Engineer: This site on the bacterial acyl-CoA thioesterase YbgC offers a strand with backbone groups to pair, nonpolar patches to cover and positively charged side chains nearby. How does a 94-residue minibinder satisfy all three?

Target: MNAETDRFLAVTLDVRVSTYDIDYAGHVSNISYFRWLEDMRLKILEEYFPLDELMQEGYMPILAGSQIKYKRAIRLFDKPKGEMWISDITAATMTFTGRFLVNGEVCTEASHQGLFISSTTARPCRLPPRIVEAYKTWQEKK

Starting binder: GRAEDFVAKVRRLARKALAADRDGLSEEAAEAIREILMRLMNRLSKIEADDFPEVMTVTVERNGRSYLAIVGEDTLSFYVLDDDDGPGELLLRV

Predicted starting complex, target first:
């Protein structure tokens, strides 16, 4: 049930916490979490729907929804594991569910919604059809 | 806290959107906006104190069209996307 067929386009990230990620309280700063989450979203796109090809077709990705729950702070000597997958697709939006784990414990939960802007009009547009079709195909085999 | 401030902001914008619902919109678009606002309020009720919300989107599908709301920093914008690859059209912004 928790095999690769249970999550659409799952990726992982081994996070290396650096001193520049740490705020004055000894905790990872919010901006570092956002950067790591973006790295995972980009990893999903690069592996399955190359961003350079999408942008050449006139699709510009934007982050249109963001919710992060900080259950436990990540600290300098932790070795966090990032996980992310696409948990929902509509005609216009993709939902990315993300997590960071330290020693197997979930420290952070995230839900990000992405959409595409037409580079010509600067207005939101439907998701590239190949993304929607890939999700439908995955749902039929699940 | 931040979650409470976000919820209060979105509720204020939603009230403005209800009051701004006007004669320039088709009946379908007006119904879609009302449904979006209902879903938005339901999503807000599920936000917990330790959440860190920044932006939010809600979509509704009707008759092959997608209606999309985006909660921005100080705005709530509604778009319609036809069933082709054309750009979305702004219906309402508050």
């Amino acid at each position: 049930m928790n095999a690769e067929t249970d999550r659409f386009l799952a990726v992982t990230l081994d996070v290396r916490v650096s001193t520049y990620d740490i705020d004055y309280a000894g905790h990872v700063s919010n901006i570092s979490y956002f950067r790591w989450l973006e790295d995972m979203r980009l990893k999903i796109l690069e592996e399955y729907f190359p961003l350079d090809e999408l942008m050449q077709e006139g699709y510009m990705p934007i982050l249109a929804g963001s919710q992060i729950k900080y259950k436990r702070a990540i600290r300098l000597f932790d070795k966090p594991k990032g996980e992310m997958w696409i948990s929902d697709i509509t005609a216009a939006t993709m939902t990315f569910t993300g997590r960071f784990l330290v020693n197997g414990e979930v420290c952070t939960e995230a839900s990000h919604q992405g959409l595409f802007i037409s580079s010509t009009t600067a207005r939101p547009c439907r998701l590239p059809p190949r993304i929607v079709e890939a999700y439908k195909t995955w749902q039929e085999k699940k | 806290g931040r979650a409470e401030d976000f919820v209060a902001k979105v509720r204020r914008l939603a009230r403005k959107a209800l009051a701004a619902d006007r004669d320039g919109l088709s009946e379908e678009a007006a119904e879609a906006i009302r449904e979006i606002l209902m879903r938005l309020m339901n999503r807000l009720s599920k936000i917990e104190a330790d959440d860190f919300p920044e932006v939010m989107t809600v979509t509704v599908e009707r008759n092959g069209r997608s209606y999309l709301a985006i909660v921005g920093e100080d705005t709530l914008s509604f778009y319609v996307l036809d069933d082709d690859d054309g750009p979305g059209e702004l219906l309402l912004r508050v």

Analyst: Its first strand pairs with target Ser66 and Ile68, while its later strands lie against target Leu115 and the loop from Thr121 to Arg126. All structures and outcomes here are computed, not measured, and real binding may differ.

Engineer: Binder Glu54 makes a backbone hydrogen bond with target Ser66. Does E54R weaken or strengthen the modelled grip?

Analyst: Neither; the predicted grip is essentially unchanged. Arginine keeps that bond, which probably explains why reversing the charge matters so little.

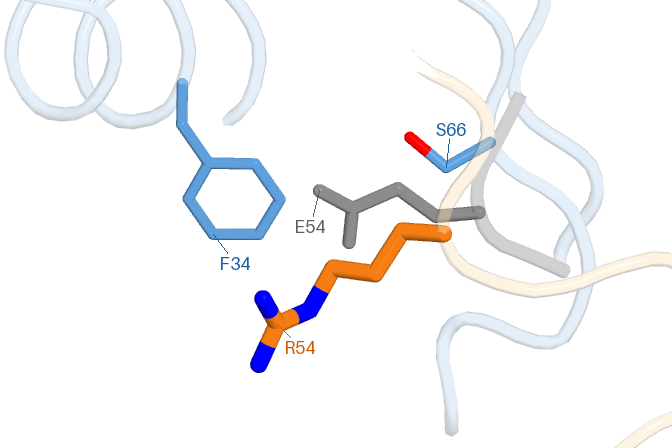
E54R near target Phe34 and Ser66, with the old side chain gray, the new one orange and target residues blue. These views use one predicted model apiece and draw its polar contacts as dashes; the text counts only contacts that most of the models share.

Engineer: Is it predicted to bind better with E54Q+E61H+D84N? Besides Glu54, this replaces binder Glu61, which grazes target Thr90 and Ala91, and Asp84, which grazes target Arg126.

Analyst: No, the prediction is worse, and the binder has no reliable placement. Losing three negative charges may matter, but no single replacement can be blamed.

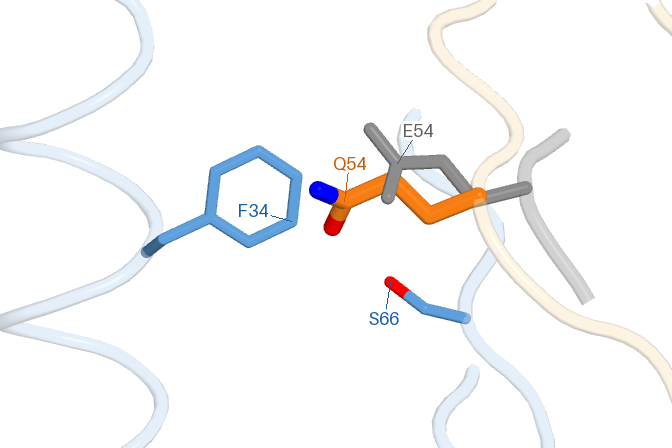
E54Q beside target Phe34 and Ser66.

Engineer: Is E54D, shortening that partner of target Ser66, harmful or helpful?

Analyst: Roughly neutral in the model. Asp54 only brushes Ser66, but binder Thr57 gains hydrogen bonds to target Ala64 and Gln113, perhaps compensating. The parent sequence stays.

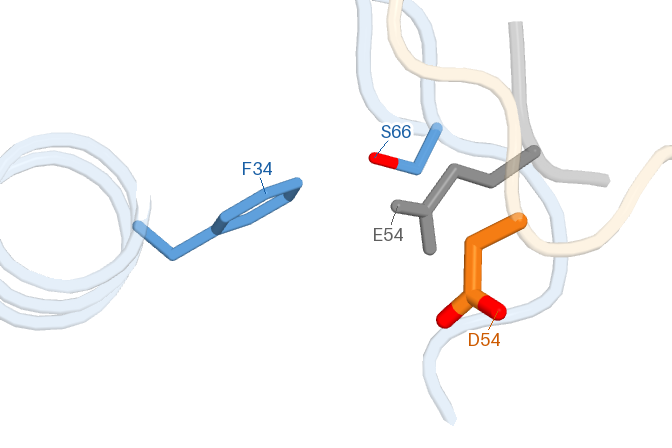
E54D beside target Phe34 and Ser66.

Engineer: Binder Phe52 rests against target Phe34, Ile68 and Tyr70, Tyr79 against target Pro124, and Leu81 against target Ala92, Cys125 and Arg126. Would F52S+Y79W+L81V make computed binding worse or better?

Analyst: Neither, as predicted. Ser52 loses the backbone bond to Ile68 but hydrogen-bonds to target Asn30 and Tyr70. Trp79 adds target Arg123, and Val81 adds Pro124. Gains may offset losses, which include binder Asp51's salt bridge to target Lys69.

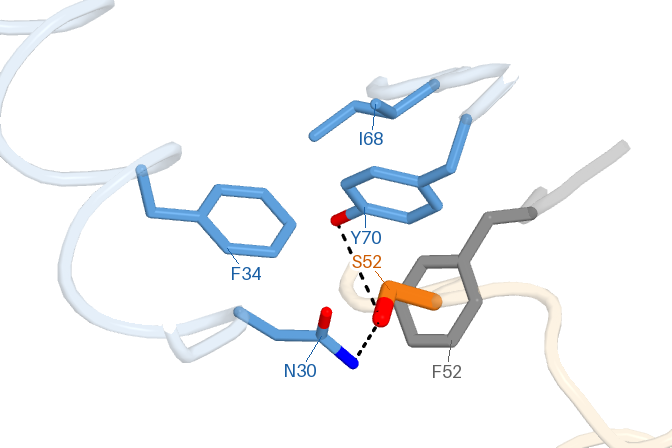
F52S among target Asn30, Phe34, Ile68 and Tyr70.

Engineer: Binder Tyr79 touches target Pro124, Gly88 shares a backbone bond with that proline, and Asp84 grazes target Arg126. Is Y79R+D84M+G88A expected to be a poorer binder than the parent sequence?

Analyst: Yes, it is predicted to be poorer, with no dependable arrangement on the target. Adding arginine and removing an acid near a positive loop could be unfavorable, though the replacements cannot be separated.

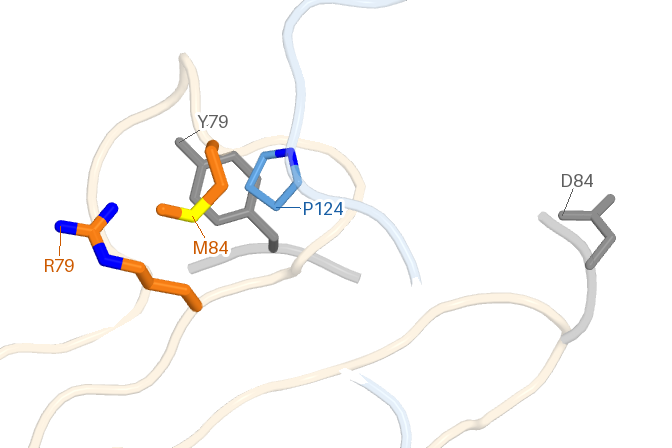
Y79R and D84M with target Pro124.

Engineer: Does F52H alone, at the binder ring contacting target Phe34, Ile68 and Tyr70, weaken or strengthen the computed grip?

Analyst: It strengthens the predicted grip and enters the parent sequence. His52 keeps the backbone bond to Ile68 and the contact with Tyr70, giving up the other packing. A smaller, more polar ring may suit this spot, though the contacts alone don't explain the gain.

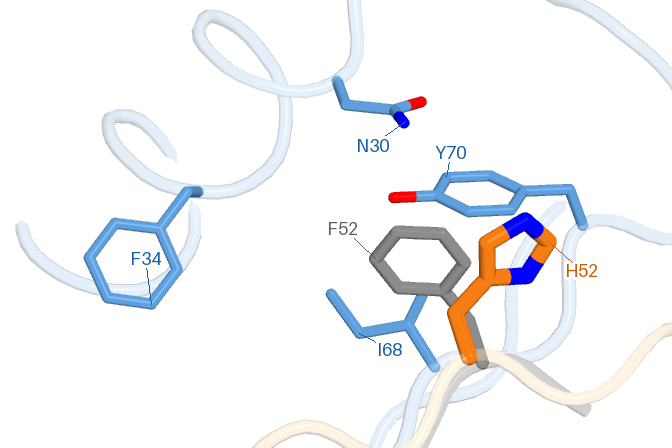
F52H among target Asn30, Phe34, Ile68 and Tyr70.

Engineer: Binder Val55 lies against target Ala64 and Gly65 and pairs with target Ser66. Is predicted binding better with V55N?

Analyst: Yes, better in the model, so it is carried forward. Asn55 loses Ala64, keeps the rest and adds a hydrogen bond involving the backbone with target Gln67. An amide plausibly suits the polar groups exposed along this strand.

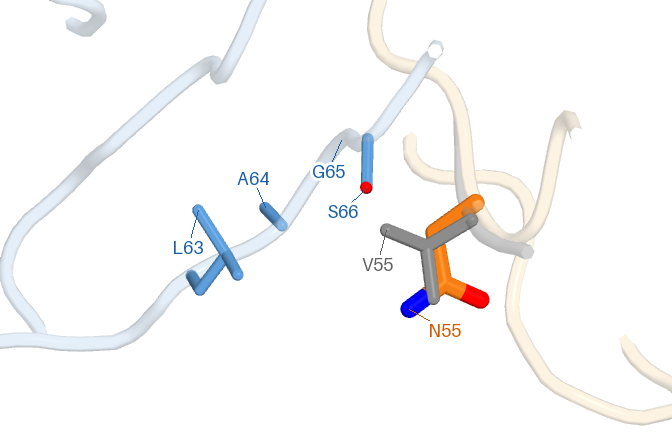
V55N alongside target Leu63, Ala64, Gly65 and Ser66.

Engineer: Is E48R+R65K+Y79W harmful or helpful? Binder Glu48 forms a salt bridge with target Lys69, Arg65 skims target Arg126, and Tyr79 meets target Pro124.

Analyst: Neither; the computed effect is about neutral. Arg48 has no lasting contact, Asp51 also loses its bridge to Lys69, and Lys65 still skims Arg126. Trp79 again reaches target Arg123, possibly making up some of the loss.

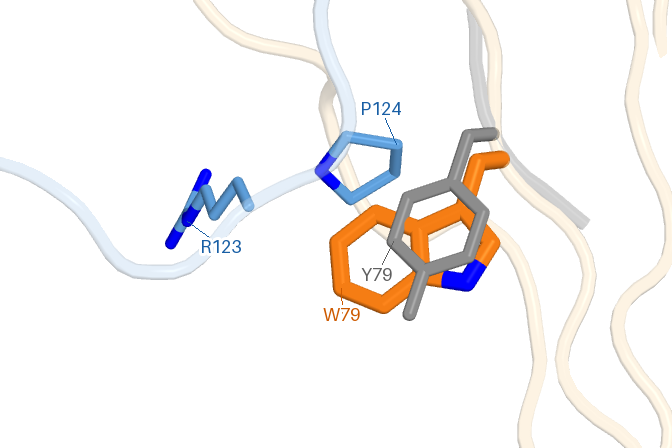
Y79W against target Arg123 and Pro124.

Engineer: Would H52L+N55S+Y79F make modelled binding worse or better? These binder residues currently meet target Ile68 and Tyr70, Gly65 through Gln67, and Pro124, respectively.

Analyst: Worse, by prediction. Yet all those contacts survive, and Ser55 adds hydrogen bonds to the backbone of target Ala64 and Ser66. The contacts don't account for the decline.

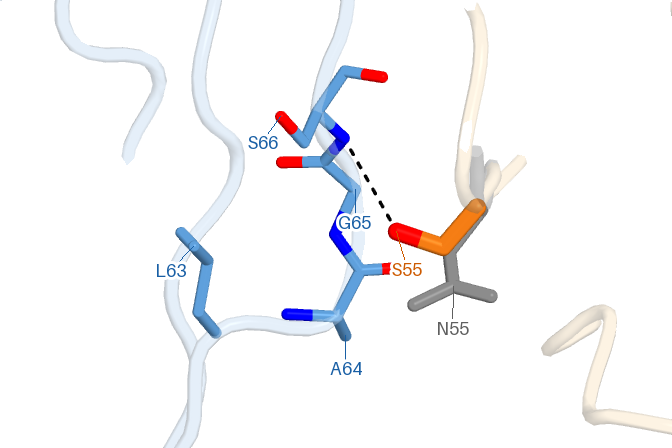
N55S alongside target Leu63, Ala64, Gly65 and Ser66.

Engineer: Binder Pro87 leans on target Thr121. Is the P87D candidate predicted to be a poorer binder?

Analyst: No, it is expected to be equivalent. Asp87 keeps the contact and adds a hydrogen bond to Thr121, apparently too little to matter alone. The parent sequence keeps proline.

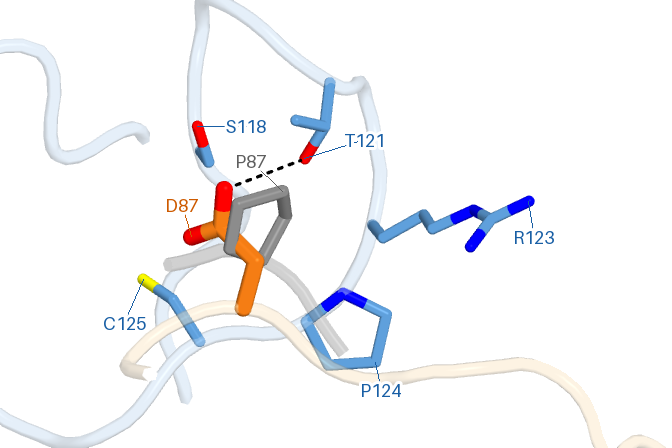
P87D near target Ser118, Thr121, Arg123, Pro124 and Cys125.

Engineer: Binder Asp83 only just reaches target Arg126. Does D83E weaken or strengthen the expected grip?

Analyst: The modelled grip is essentially unchanged. Glutamate has the same charge and, despite its length, remains at the fringe of Arg126.

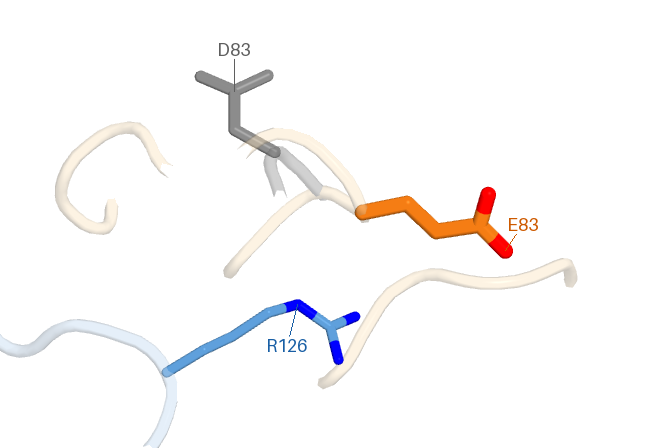
D83E near target Arg126.

Engineer: Binder Arg65 also skims target Arg126. Is computed binding better with R65E?

Analyst: No, about the same in the prediction. An acid might attract the arginine, but Glu65 settles on no partner. Elsewhere, binder Thr59 gains a hydrogen bond to target Thr90, while Gly64 loses one to Arg126.

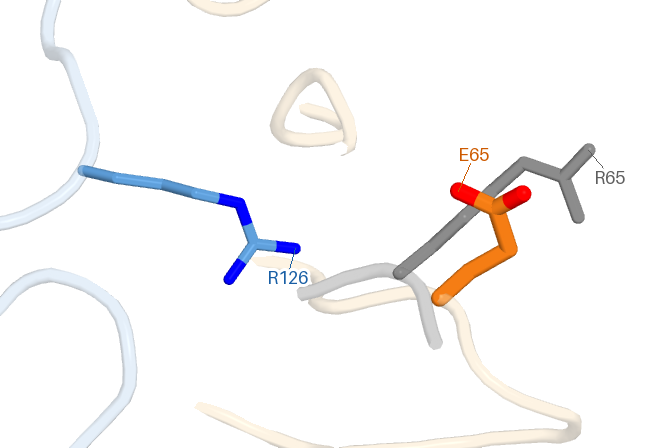
R65E near target Arg126.

Engineer: Is H52F+S66T+P87R harmful or helpful? Binder His52 meets target Ile68 and Tyr70, binder Ser66 brushes target Ala91 and Arg126, and Pro87 touches target Thr121.

Analyst: Roughly neutral, as computed. Phe52 keeps histidine's contacts, Thr66 rests on Ala91 and hydrogen-bonds to Arg126, and Arg87 adds target Thr120. Binder Asp83 also bridges to Arg126. These gains might mask a cost of restoring phenylalanine.

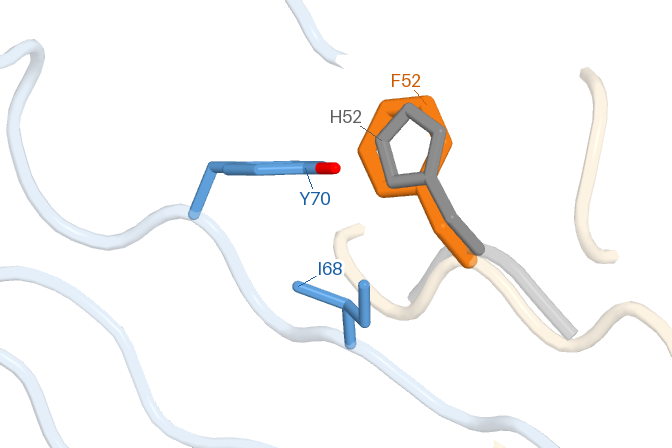
H52F beside target Ile68 and Tyr70.

Engineer: Binder Asp50 forms a salt bridge with target Lys69, Glu61 grazes target Ala91, and Leu68 contacts target Pro124. Would D50N+E61Q+L68F make expected binding worse or better?

Analyst: Worse, the model predicts. Asn50 loses the bridge, Gln61 stays peripheral, and Phe68 spreads onto target Ala92 and Leu115. Either lost charge or the ring's bulk could be responsible.

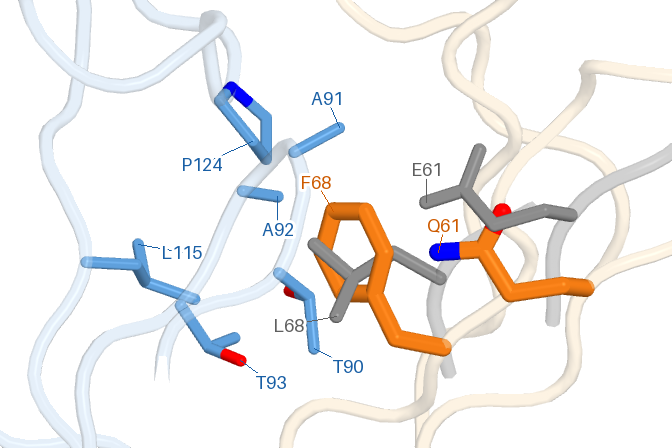
L68F and E61Q near target Thr90, Ala91, Ala92, Thr93, Leu115 and Pro124.

Engineer: Is E48D, at another binder salt bridge to target Lys69, expected to be a poorer binder?

Analyst: No, a predicted equivalent. The bridge survives, probably because the flexible lysine accommodates a shorter acid.

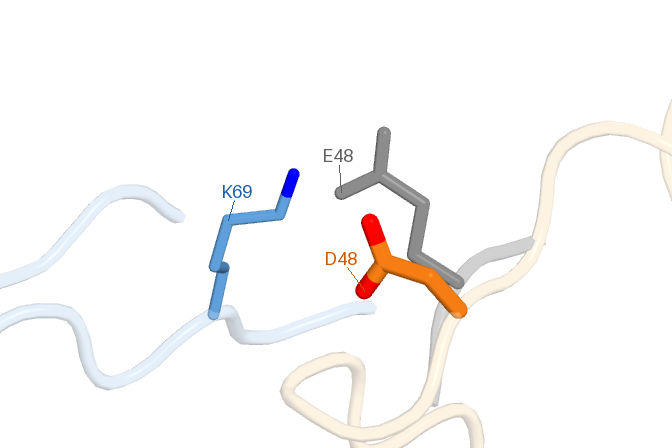
E48D beside target Lys69.

Engineer: Binder Asp83 skims target Arg126, Asp85 has no regular partner, and Pro87 touches target Thr121. Does D83E+D85S+P87D weaken or strengthen the modelled grip?

Analyst: It greatly strengthens the predicted grip and becomes the parent sequence. The replaced positions keep much the same contacts, but binder Thr59 bonds to target Thr90, Tyr79 reaches target Arg123, and Leu81 shifts from target Cys125 to Ala91. D83E and P87D were each neutral alone, and D85S has no separate test. Together they may reshape the binder's turn and reseat its neighbors.

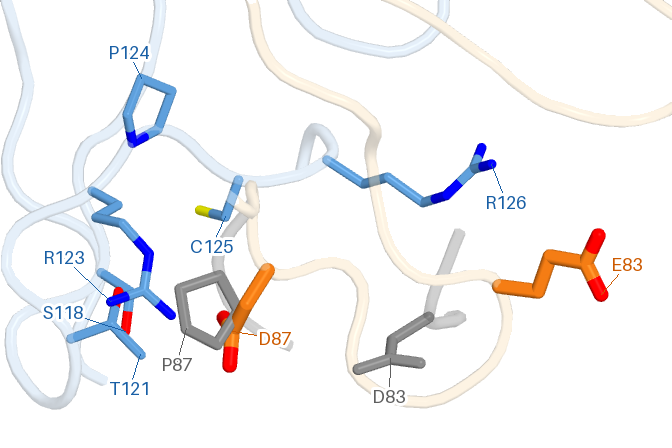
P87D and D83E near target Ser118, Thr121, Arg123, Pro124, Cys125 and Arg126.

Engineer: Binder Gly88 hydrogen-bonds through its backbone to target Arg123 and Pro124. Is predicted binding better with G88Y?

Analyst: No, it is expected to be about the same, so glycine stays. Tyr88 keeps the Pro124 bond and covers target Ala92, Pro124 and Cys125, and binder Glu83 bridges to target Arg126. Lost contacts with Arg123 and elsewhere may cancel these gains.

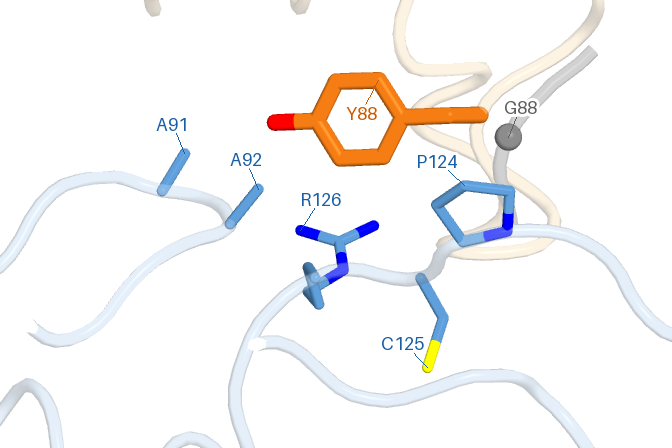
G88Y among target Ala91, Ala92, Pro124, Cys125 and Arg126.

Engineer: Binder Leu68 sits against target Ala92 and Pro124. Is L68M harmful or helpful?

Analyst: Very harmful in the prediction. Met68 adds target Leu115, but binder Thr59 loses target Thr90, and binder Ser66 loses its bond to target Arg126. The longer side chain may disturb how the sheet sits, which would also fit the earlier phenylalanine candidate.

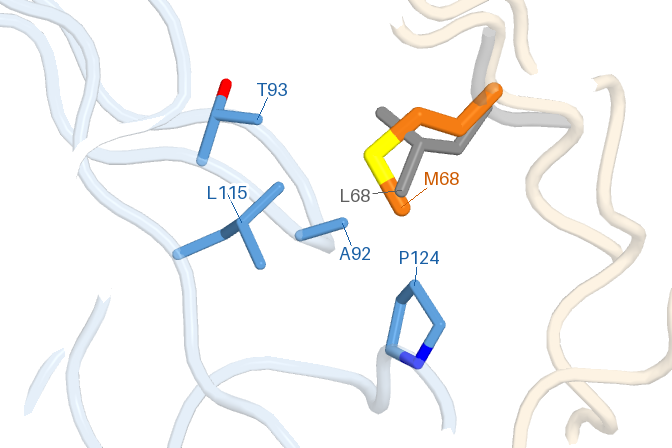
L68M among target Ala92, Thr93, Leu115 and Pro124.

Engineer: Would G88P, at the binder glycine bonded to target Arg123 and Pro124, make computed binding worse or better?

Analyst: Far worse, as modelled. Pro88 touches both residues and keeps the Arg123 bond, but loses the backbone bond to Pro124. Proline has no amide hydrogen to donate, a likely cause given that tyrosine keeps this bond and is tolerated.

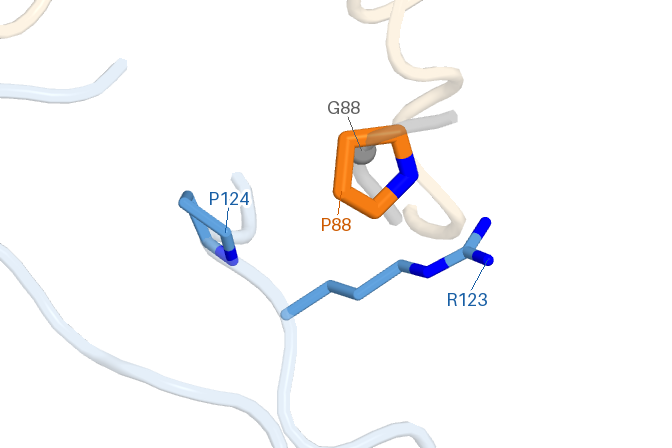
G88P against target Arg123 and Pro124.

Engineer: Which design comes out best overall?

Analyst: The one carrying F52H+V55N+D83E+D85S+P87D. It is predicted to bind far better than the starting binder, with a confidently modelled interface.

Final sequence: GRAEDFVAKVRRLARKALAADRDGLSEEAAEAIREILMRLMNRLSKIEADDHPENMTVTVERNGRSYLAIVGEDTLSFYVLDEDSGDGELLLRV

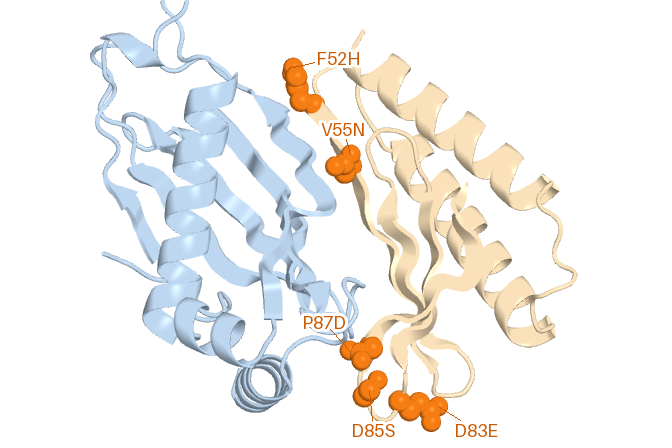
The whole final complex, with the target pale blue, the binder pale orange and side chains that differ from the start as orange spheres.

Engineer: What does this target want from a binder?

Analyst: The predictions favor backbone pairing in two places: binder residues 52 to 56 along target Ala64 to Ile68, and binder Gly86 and Gly88 along target Arg123 to Arg126. On the first stretch they prefer histidine to phenylalanine at 52 and asparagine to valine at 55, while 54 accepts either charge.

Between these stretches, they favor nonpolar cover: binder Leu68, Tyr79 and Leu81 over the surface around target Ala92 and Pro124, and binder Ile70 on target Leu115. Binder Thr59 and Ser66 add hydrogen bonds to target Thr90 and Arg126. Binder acids at 48, 50 and 51 face target Lys69, though not all appear essential, and Glu89 faces target Arg123. Glu83, Ser85 and Asp87 are favored as a set.

The predictions argue most strongly against methionine at binder position 68 and proline at 88. They also suggest caution with phenylalanine at 68 and with removing several acids at once, although those replacements appear only in combinations.